The surface this binder covers, on a bacterial DUF2147 domain-containing protein, is made mostly of β-strands and loops. It mixes hydrophobic side chains with positively charged lysines and arginines. The binder is a helical miniprotein of 73 residues. None of the binders described here has been made or assayed, so every structure and every effect on binding is a prediction.

Target sequence: MKKIFTFILLMASLMGTAFSQNALNEKGDNIIGIYLGTQGEDQFKAQFTKQNDGTYQCQIIWLEKDRDANGNKLLDVKNPDKSLRNVPCDQIVVISGLKYDAEKQRWGDTKIYDPQRGIKAKVTGEFTKDGQLKLRGSVLGIGESVYWKKIK

Starting binder sequence: EEEDYEELIEVIEELYEQLKRRVEENGANARALMLLDKVRYLKHQLKEKKGGIDEAKKEMREILRAFLKMHRQ

A model of the two together, with the target as the first chain:
């Protein structure tokens, strides 16, 4: 005998998820929040905030693997800006100046910084139908997409 | 056309600095040195505007793919 409560809860969850996907792309401030992502087998958390000039910034706020084999904090040693090479990897600003395009209903017009490679790539962002933030970084048409789960 | 050269030069200079730093800090291996030599040559060709832009883009993509594979993690 199935429990009616369990069935109703499952249906409501699925319907809510599907509708929230499209609405998230309708407003630039919907990118504000904390996201869970993966890099290889390790997890990290990134936070989007809105800046005074109306653009968005994304900063790493937590890394599952934040130390090397010797127990030392991982630092942003490959950063092209020498003044930022002592920043701990769990505090790196990876996106600055991100703009929302209301016509296209997506974020872009800036670059994302990859601390593992020490390079920047053009970035676009949009929410998928299942509510993940898709970020595509590209250089000369060669790109990767990552999918971050909004957790707050 | 000139915008394409500027983009390629920007990318190649970033790759050159990262490869040079890798060799200096982590020690050279044959693949890193070979890739660094390819980047030096292409950087020179781009600054002299030698060869076709499409061929330069194709070679840059190959170099970039090799660089990205080196830092897969």
């Amino acid at each position: 005998m199935k429990k009616i409560f369990t069935f109703i809860l499952l249906m409501a969850s699925l319907m809510g998820t599907a509708f929230s996907q499209n609405a998230l792309n309708e407003k630039g401030d919907n990118i504000i929040g904390i996201y869970l992502g993966t890099q290889g087998e390790d997890q990290f958390k990134a936070q989007f905030t809105k800046q005074n000039d109306g653009t968005y910034q994304c900063q790493i706020i937590w890394l599952e693997k934040d130390r090397d084999a010797n127990g030392n904090k991982l630092l942003d040693v490959k950063n092209p800006d020498k003044s930022l090479r002592n920043v701990p990897c769990d505090q790196i600003v990876v996106i600055s100046g991100l703009k929302y395009d209301a016509e296209k209903q997506r974020w872009g017009d800036t670059k994302i910084y990859d601390p593992q490679r020490g390079i920047k790539a053009k970035v676009t962002g949009e929410f998928t139908k299942d509510g993940q933030l898709k970020l595509r970084g590209s250089v000369l048409g060669i790109g990767e997409s990552v999918y971050w789960k909004k957790i707050k | 056309e000139e915008e394409d050269y500027e983009e390629l030069i920007e990318v190649i200079e970033e790759l050159y600095e990262q490869l040079k730093r890798r060799v200096e800090e982590n020690g050279a291996n044959a693949r890193a040195l070979m890739l660094l030599d390819k980047v030096r040559y292409l950087k020179h060709q781009l600054k002299e505007k030698k060869g076709g832009i499409d061929e330069a883009k194709k070679e840059m993509r190959e170099i970039l793919r090799a660089f990205l594979k080196m830092h897969r993690q």

Each round mutates the best design so far and is judged against it. Mutations always belong to the binder.

Round 1 applies Arg40Gln + Glu62Lys to the starting design, and predicted affinity is higher. The starting binder cannot be placed on the target with any confidence, whereas the mutant settles with helices 1 and 3 against it. Yet neither Gln40 in helix 2 nor Lys62 in helix 3 keeps a steady hold on the target, so their contacts do not explain the gain. Both mutations are carried forward.

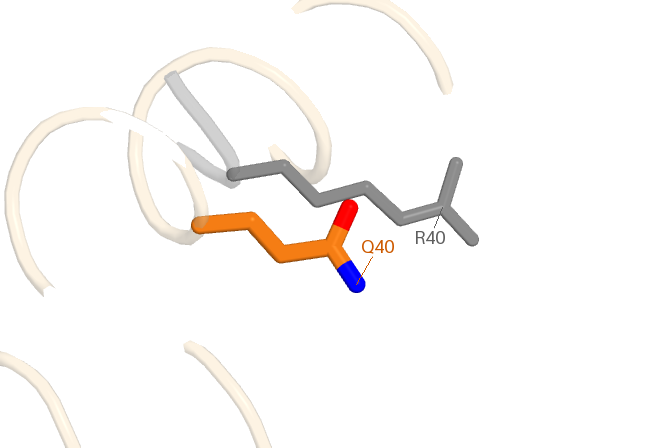
Arg40Gln is shown with the old side chain in gray and the new one in orange; target residues are blue in the close-ups, but none is near enough to appear here. The close-ups each come from a single predicted structure, whose polar contacts are dashed; the description keeps to bonds found in a majority of the models.

Round 2 tries Leu64Gln + Phe67Tyr + His71Met, all in helix 3, and gives a large predicted loss. Beforehand, binder Leu64 rests against target Val139 and Ile142, Phe67 against target Arg117 and Ile119, and His71 against that same arginine. The mutant has no reliable placement. Putting a polar glutamine among hydrophobic side chains is a plausible cause, since an amide gives up water there without finding hydrogen-bond partners, but the three effects cannot be separated. The set is dropped.

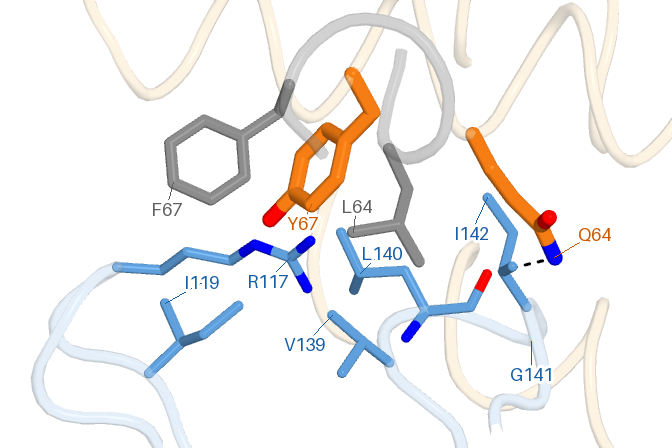
Leu64Gln and Phe67Tyr are shown with target Arg117, Ile119 and Val139 through Ile142.

In round 3, Arg21Trp + Leu64Met is predicted to be strongly deleterious. Binder Arg21, in helix 1, hydrogen-bonds to the backbone of target Val77 and lies against target Arg85 despite their shared positive charge. Tryptophan may be too bulky and rigid to do the same, while flexible methionine may fit target Val139 and Ile142 less well than leucine. The binding mode becomes uncertain, either mutation could be responsible, and neither is kept.

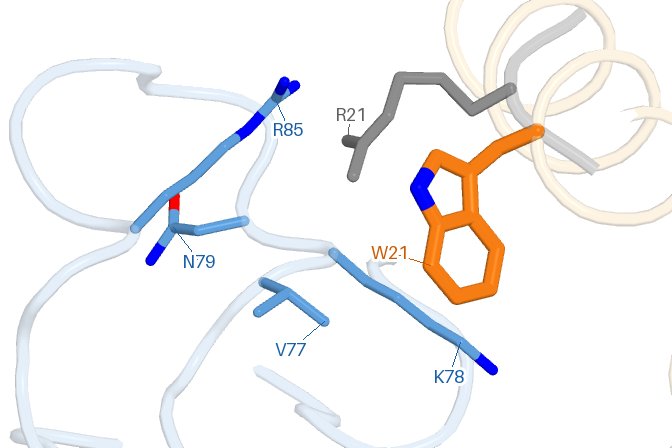
Arg21Trp is shown beside target Val77, Lys78, Asn79 and Arg85.

Round 4 places Val11Met + Glu14Trp in helix 1, and predicted affinity is much lower. Binder Val11 nestles against target Val139 and Leu140, and binder Glu14 hydrogen-bonds to the backbone of target Lys120. Both replacements are larger, so crowding may hold the helix off the surface, although there is no trustworthy mutant complex in which to check this. The pair is discarded.

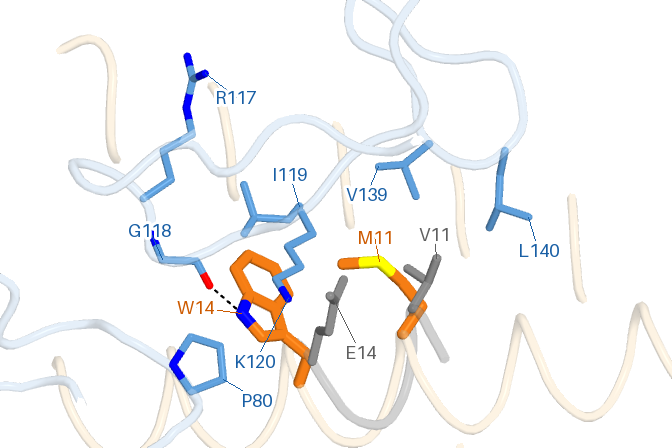
Val11Met and Glu14Trp are shown with target Pro80, Arg117 through Lys120, Val139 and Leu140.

Round 5 makes the single mutation Glu7Asp, with a predicted loss. From helix 1, Glu7 forms a salt bridge with target Lys122, hydrogen-bonds to the backbone of target Leu140 and leans on that leucine. Aspartate keeps the charge but is one methylene group shorter, and the binder no longer finds a definite position. This suggests that reach matters here as well as charge. Glutamate stays.

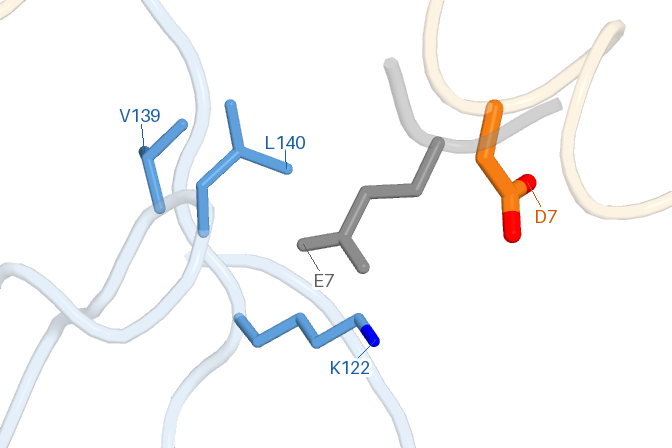
Glu7Asp is shown with target Lys122, Val139 and Leu140.

For round 6, Gln18Asn + Arg21Asp lowers predicted affinity. Binder Gln18, in helix 1, sits against target Gly118 and hydrogen-bonds to the backbones of both that glycine and target Lys78, linking separate stretches of the target chain. Asparagine may be too short to span them, and aspartate is unlikely to reproduce the bond from binder Arg21 to target Val77. The mutant's placement is unclear, and the pair is set aside with neither mutation singled out.

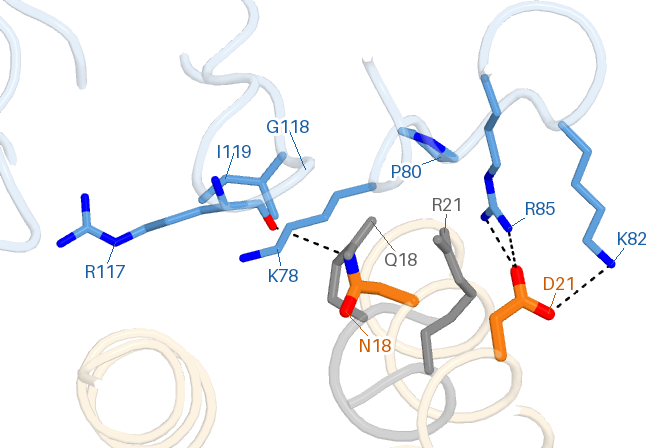
Gln18Asn and Arg21Asp are shown among target residues including Lys78, Pro80, Arg85 and Gly118.

Round 7 changes the binder's C-terminal residue, Gln73Met, and is predicted to be deleterious. Neither glutamine nor methionine makes lasting contact with the target from this tail position, so the contacts offer no explanation. Gln73 is retained.

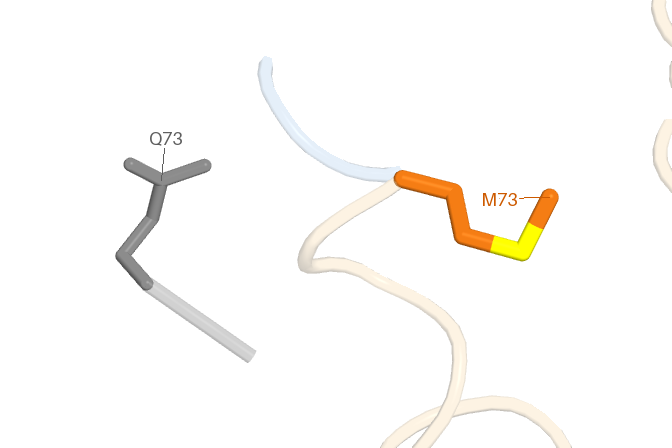
Gln73Met is shown with the old binder laid onto the new pose and no target residue close enough to draw.

Round 8 combines Glu7Val + Leu68Tyr, and the predicted loss is large. Valine cannot make the salt bridge to target Lys122 or a side-chain hydrogen bond to target Leu140. In helix 3, binder Leu68 lies against target Arg117 and shares a backbone hydrogen bond with it, an arrangement that a bulky tyrosine could disturb. No convincing complex emerges. Both mutations may contribute, and both are dropped.

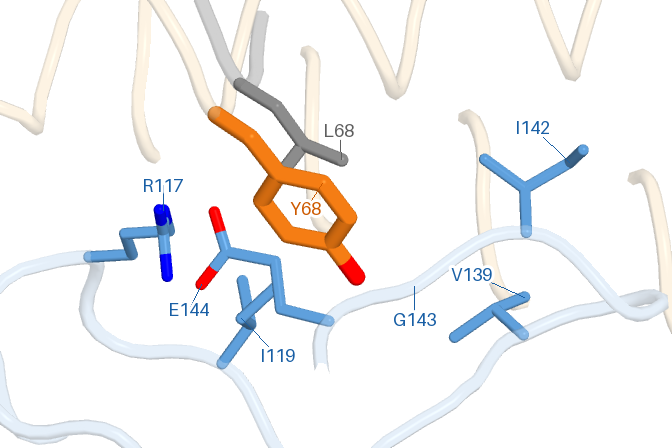
Leu68Tyr is shown with target Arg117, Ile119, Val139 and Ile142 through Glu144.

With Gln18Arg in round 9, predicted affinity is far lower. The glutamine amide that links the backbones of target Lys78 and Gly118 can both donate and accept hydrogen bonds. Arginine's side chain is longer, only donates, and brings positive charge toward an already basic surface. Any of these differences might explain why the binder loses its defined position. Gln18 stays.

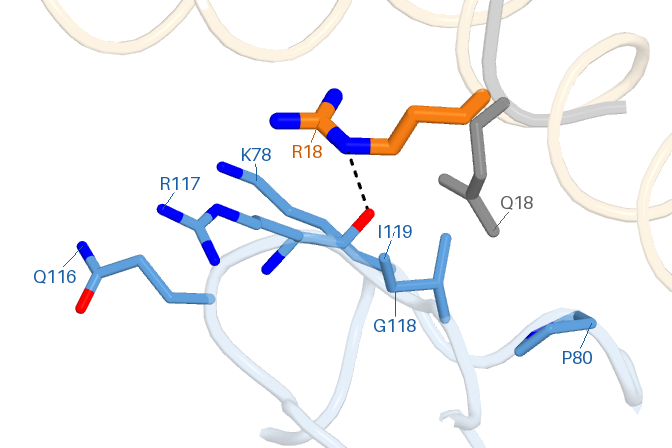
Gln18Arg is shown with target Lys78, Pro80 and Gln116 through Ile119.

Round 10 tests Glu14Arg and brings a predicted loss. The hydrogen bond from binder Glu14 to the backbone of target Lys120 gives way to a complex too uncertain to read. A long, positive side chain probably suits this spot poorly, whether because of its size or the nearby lysine. The mutation is not kept.

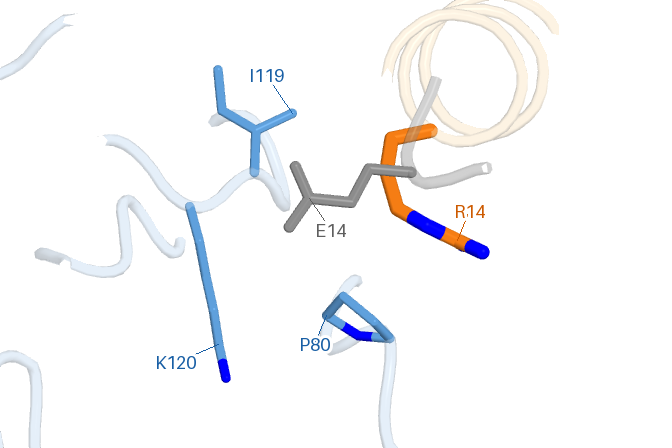
Glu14Arg is shown beside target Pro80, Ile119 and Lys120.

Leu68Thr, in round 11, is predicted to be highly deleterious. Leucine's contact with target Arg117 is replaced by no dependable binding mode at all. Threonine is shorter, more polar and branched close to the backbone, which helices tend to disfavor. It may therefore cover the arginine less well, unsettle helix 3, or both. Leu68 remains.

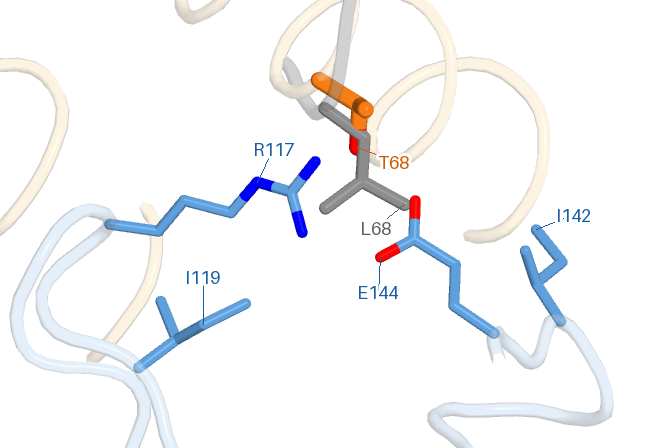
Leu68Thr is shown with the variant laid onto the earlier design's pose, near target Arg117, Ile119, Ile142 and Glu144.

Round 12 introduces Val11Tyr + Glu14Phe + Arg61Pro, for a large predicted loss. Aromatic rings replace the small valine facing target Val139 and Leu140 and the glutamate bonded to target Lys120. Binder Arg61, which hydrogen-bonds to the backbone of target Leu140 and touches target Ile142, becomes a proline, whose missing backbone NH could interrupt helix 3. Each change is a reasonable suspect for the poorly defined complex, and all are discarded.

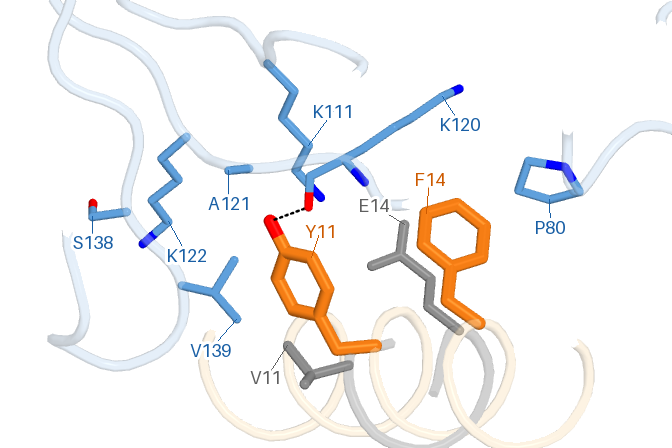
Val11Tyr and Glu14Phe are shown with target residues including Lys111, Lys120, Lys122 and Val139.

In round 13, Gln18Tyr makes predicted affinity much lower. A rigid ring takes the place of the amide between target Lys78 and Gly118, and the binder's position is no longer resolved. Together with the arginine result, and less directly the asparagine one, this suggests that the site needs glutamine's particular length and hydrogen-bonding pattern. Gln18 is kept.

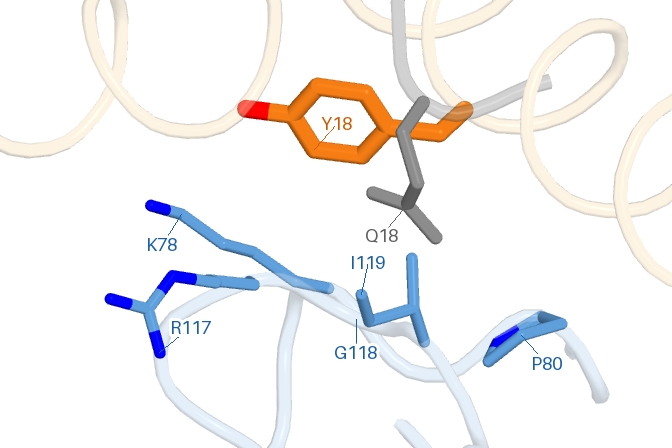
Gln18Tyr is shown with target Lys78, Pro80, Arg117, Gly118 and Ile119.

Round 14 reverses a charge with Arg21Glu, and the result is a predicted loss. Binder Arg21 sits close to target Arg85, so charge alone would argue for glutamate. However, the arginine also lies against that side chain and bonds to the backbone of target Val77, and the mutant has no settled placement. Those interactions appear to outweigh the repulsion, consistent with the losses in the rounds containing tryptophan or aspartate here. Arg21 stays.

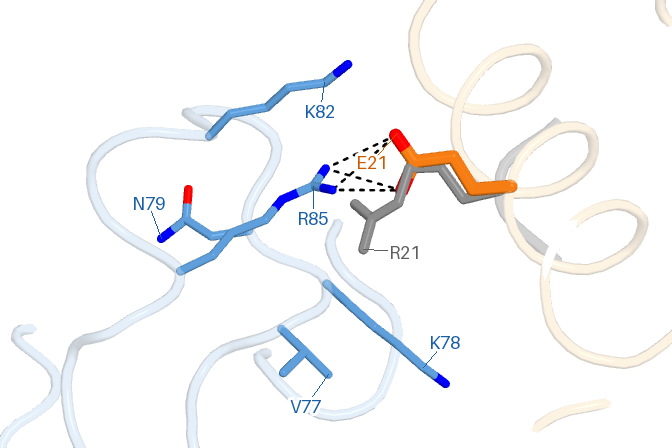
Arg21Glu is shown with target Val77, Lys78, Asn79, Lys82 and Arg85.

Round 15 tests Glu14Gln and brings a predicted gain. Glutamine keeps the hydrogen bond to the backbone of target Lys120 and adds contact with target Ile119. It has nearly glutamate's shape without the charge, so it probably costs less to remove from water beside a hydrophobic residue. That reading also fits the losses involving tryptophan, arginine and phenylalanine, all of which are bulkier. Gln14 joins the best design so far.

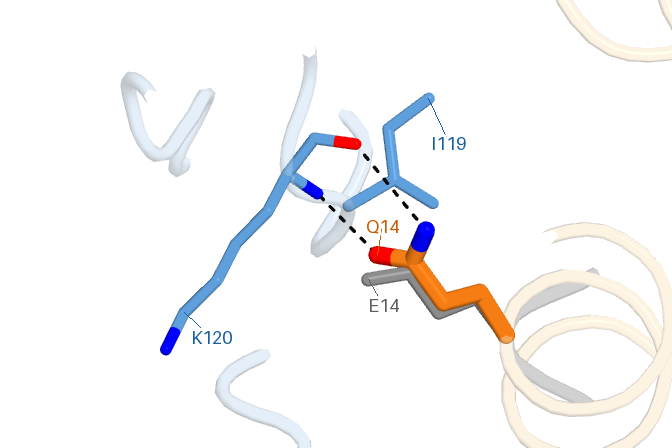
Glu14Gln is shown beside target Ile119 and Lys120.

With Leu68Phe in round 16, predicted affinity is lower. Where leucine touches only target Arg117, phenylalanine also reaches target Ile119 and Ile142, and binder Leu64 picks up contact with target Leu140. Over in helix 1, Glu7 loses its hydrogen bond to the backbone of target Leu140, and binder Arg22 is no longer close to the like charge of target Lys78. The ring may shift the whole binder at a net cost, so extra local contact need not mean a better interface. Leu68 is retained.

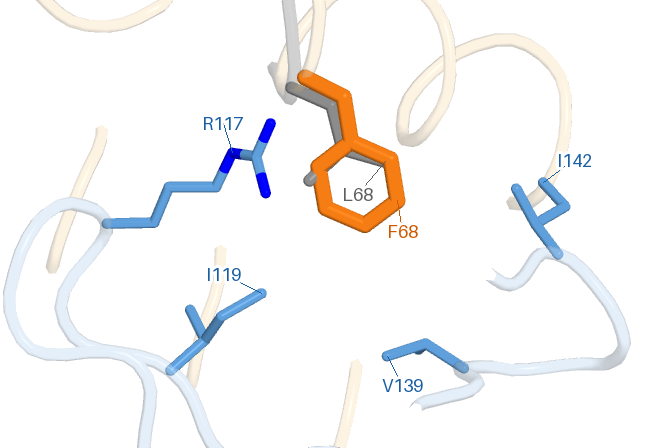
Leu68Phe is shown with target Arg117, Ile119, Val139 and Ile142.

Round 17 puts Lys57Ile + Arg72Asp into helix 3, and the pair is predicted to be beneficial. Neither original residue engages the target consistently. Now Asp72 forms a salt bridge with target Arg117, while Ile57 just grazes target Leu140. The salt bridge is the more obvious explanation, but both mutations also make the binder less positive against a basic surface, and neither is tested alone. Both are carried forward.

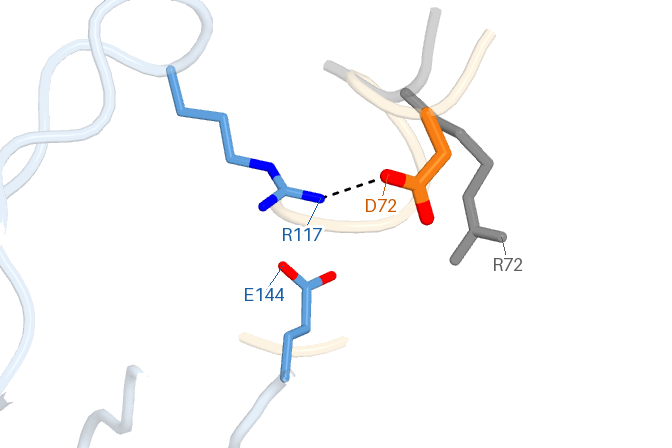
Arg72Asp is shown with target Arg117 and Glu144.

Round 18 introduces Glu17Phe + Leu64Phe + His71Ala, and predicted affinity is higher. In helix 1, Phe17 rests on target Pro80, where glutamate had no stable contact; aromatic faces often pair well with proline rings. In helix 3, Phe64 keeps leucine's contacts with target Val139 and Ile142 and extends to target Ile119, while Ala71 gives up most of histidine's contact with target Arg117. Binder Arg21 also shifts, losing its bond to target Val77 and trading the neighborhood of target Arg85 for that of target Lys78. Fuller hydrophobic coverage is a likely source of the gain, though no single mutation can be credited. All three are kept.

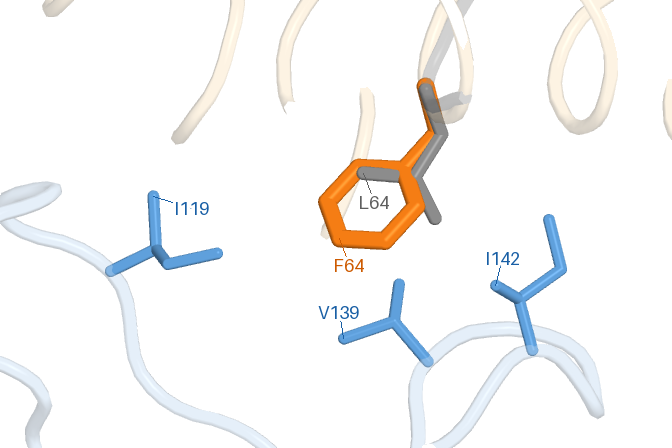
Leu64Phe is shown with target Ile119, Val139 and Ile142.

In round 19, Asp4Leu + Lys49Gly is predicted to be neutral. Neither original residue has a steady partner on the target. Leu4, near the start of helix 1, only brushes target Leu140, and Gly49, in a binder loop, still has none. So little changes at the interface that a similar result is understandable, and the pair is not adopted.

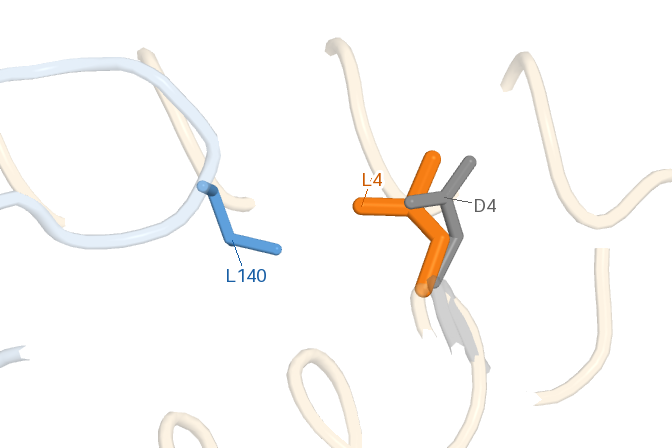
Asp4Leu is shown near target Leu140, with the old binder laid onto the new pose.

The best design overall is the one from round 18, carrying Glu14Gln + Glu17Phe + Arg40Gln + Lys57Ile + Glu62Lys + Leu64Phe + His71Ala + Arg72Asp. Its predicted affinity is far higher than that of the starting design, and its interface is modelled with confidence.

Final binder sequence: EEEDYEELIEVIEQLYFQLKRRVEENGANARALMLLDKVQYLKHQLKEKKGGIDEAIKEMRKIFRAFLKMADQ

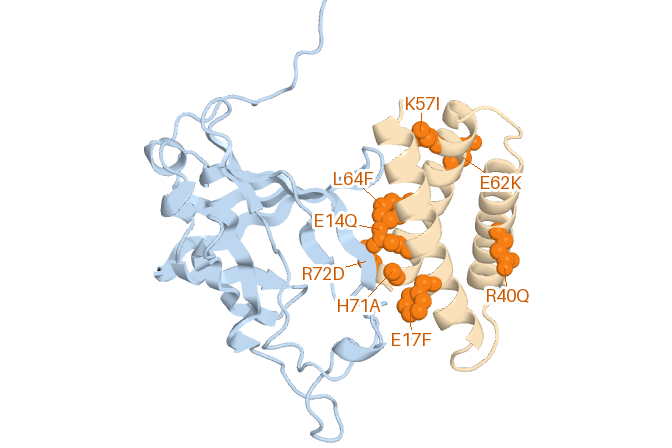
The final complex is shown with the target in pale blue, the binder in pale orange and the side chains that differ from the start as orange spheres.

Against this target, the predictions favor a hydrophobic center covering target Ile119, Val139, Leu140 and Ile142. The binder supplies it with a small Val11 on helix 1 and with Met60, Phe64 and Phe67 on helix 3, flanked by Arg61 and Arg65. Beside this center, an aromatic ring at binder position 17 covers target Pro80, and leucine at position 68 lies on target Arg117, where both smaller threonine and larger phenylalanine lower predicted affinity.

The predictions also favor polar side chains sized to reach the target's backbone: glutamine at position 14 for target Lys120, glutamine at 18 for target Lys78 and Gly118, and glutamate at 7 and arginine at 61 for target Leu140. Acidic residues suit places where they meet a basic partner directly, as binder Glu7, Glu10 and Asp72 do with target Lys122, Lys111 and Arg117, respectively. Negative charge is not favored everywhere, since glutamate does less well than glutamine at position 14 and than arginine at 21. The changes to avoid are shortening the side chain at position 7, putting bulky or positive residues at 14 or 18 and, on the weaker evidence of combined mutations, enlarging position 11, making position 64 polar or placing proline within helix 3.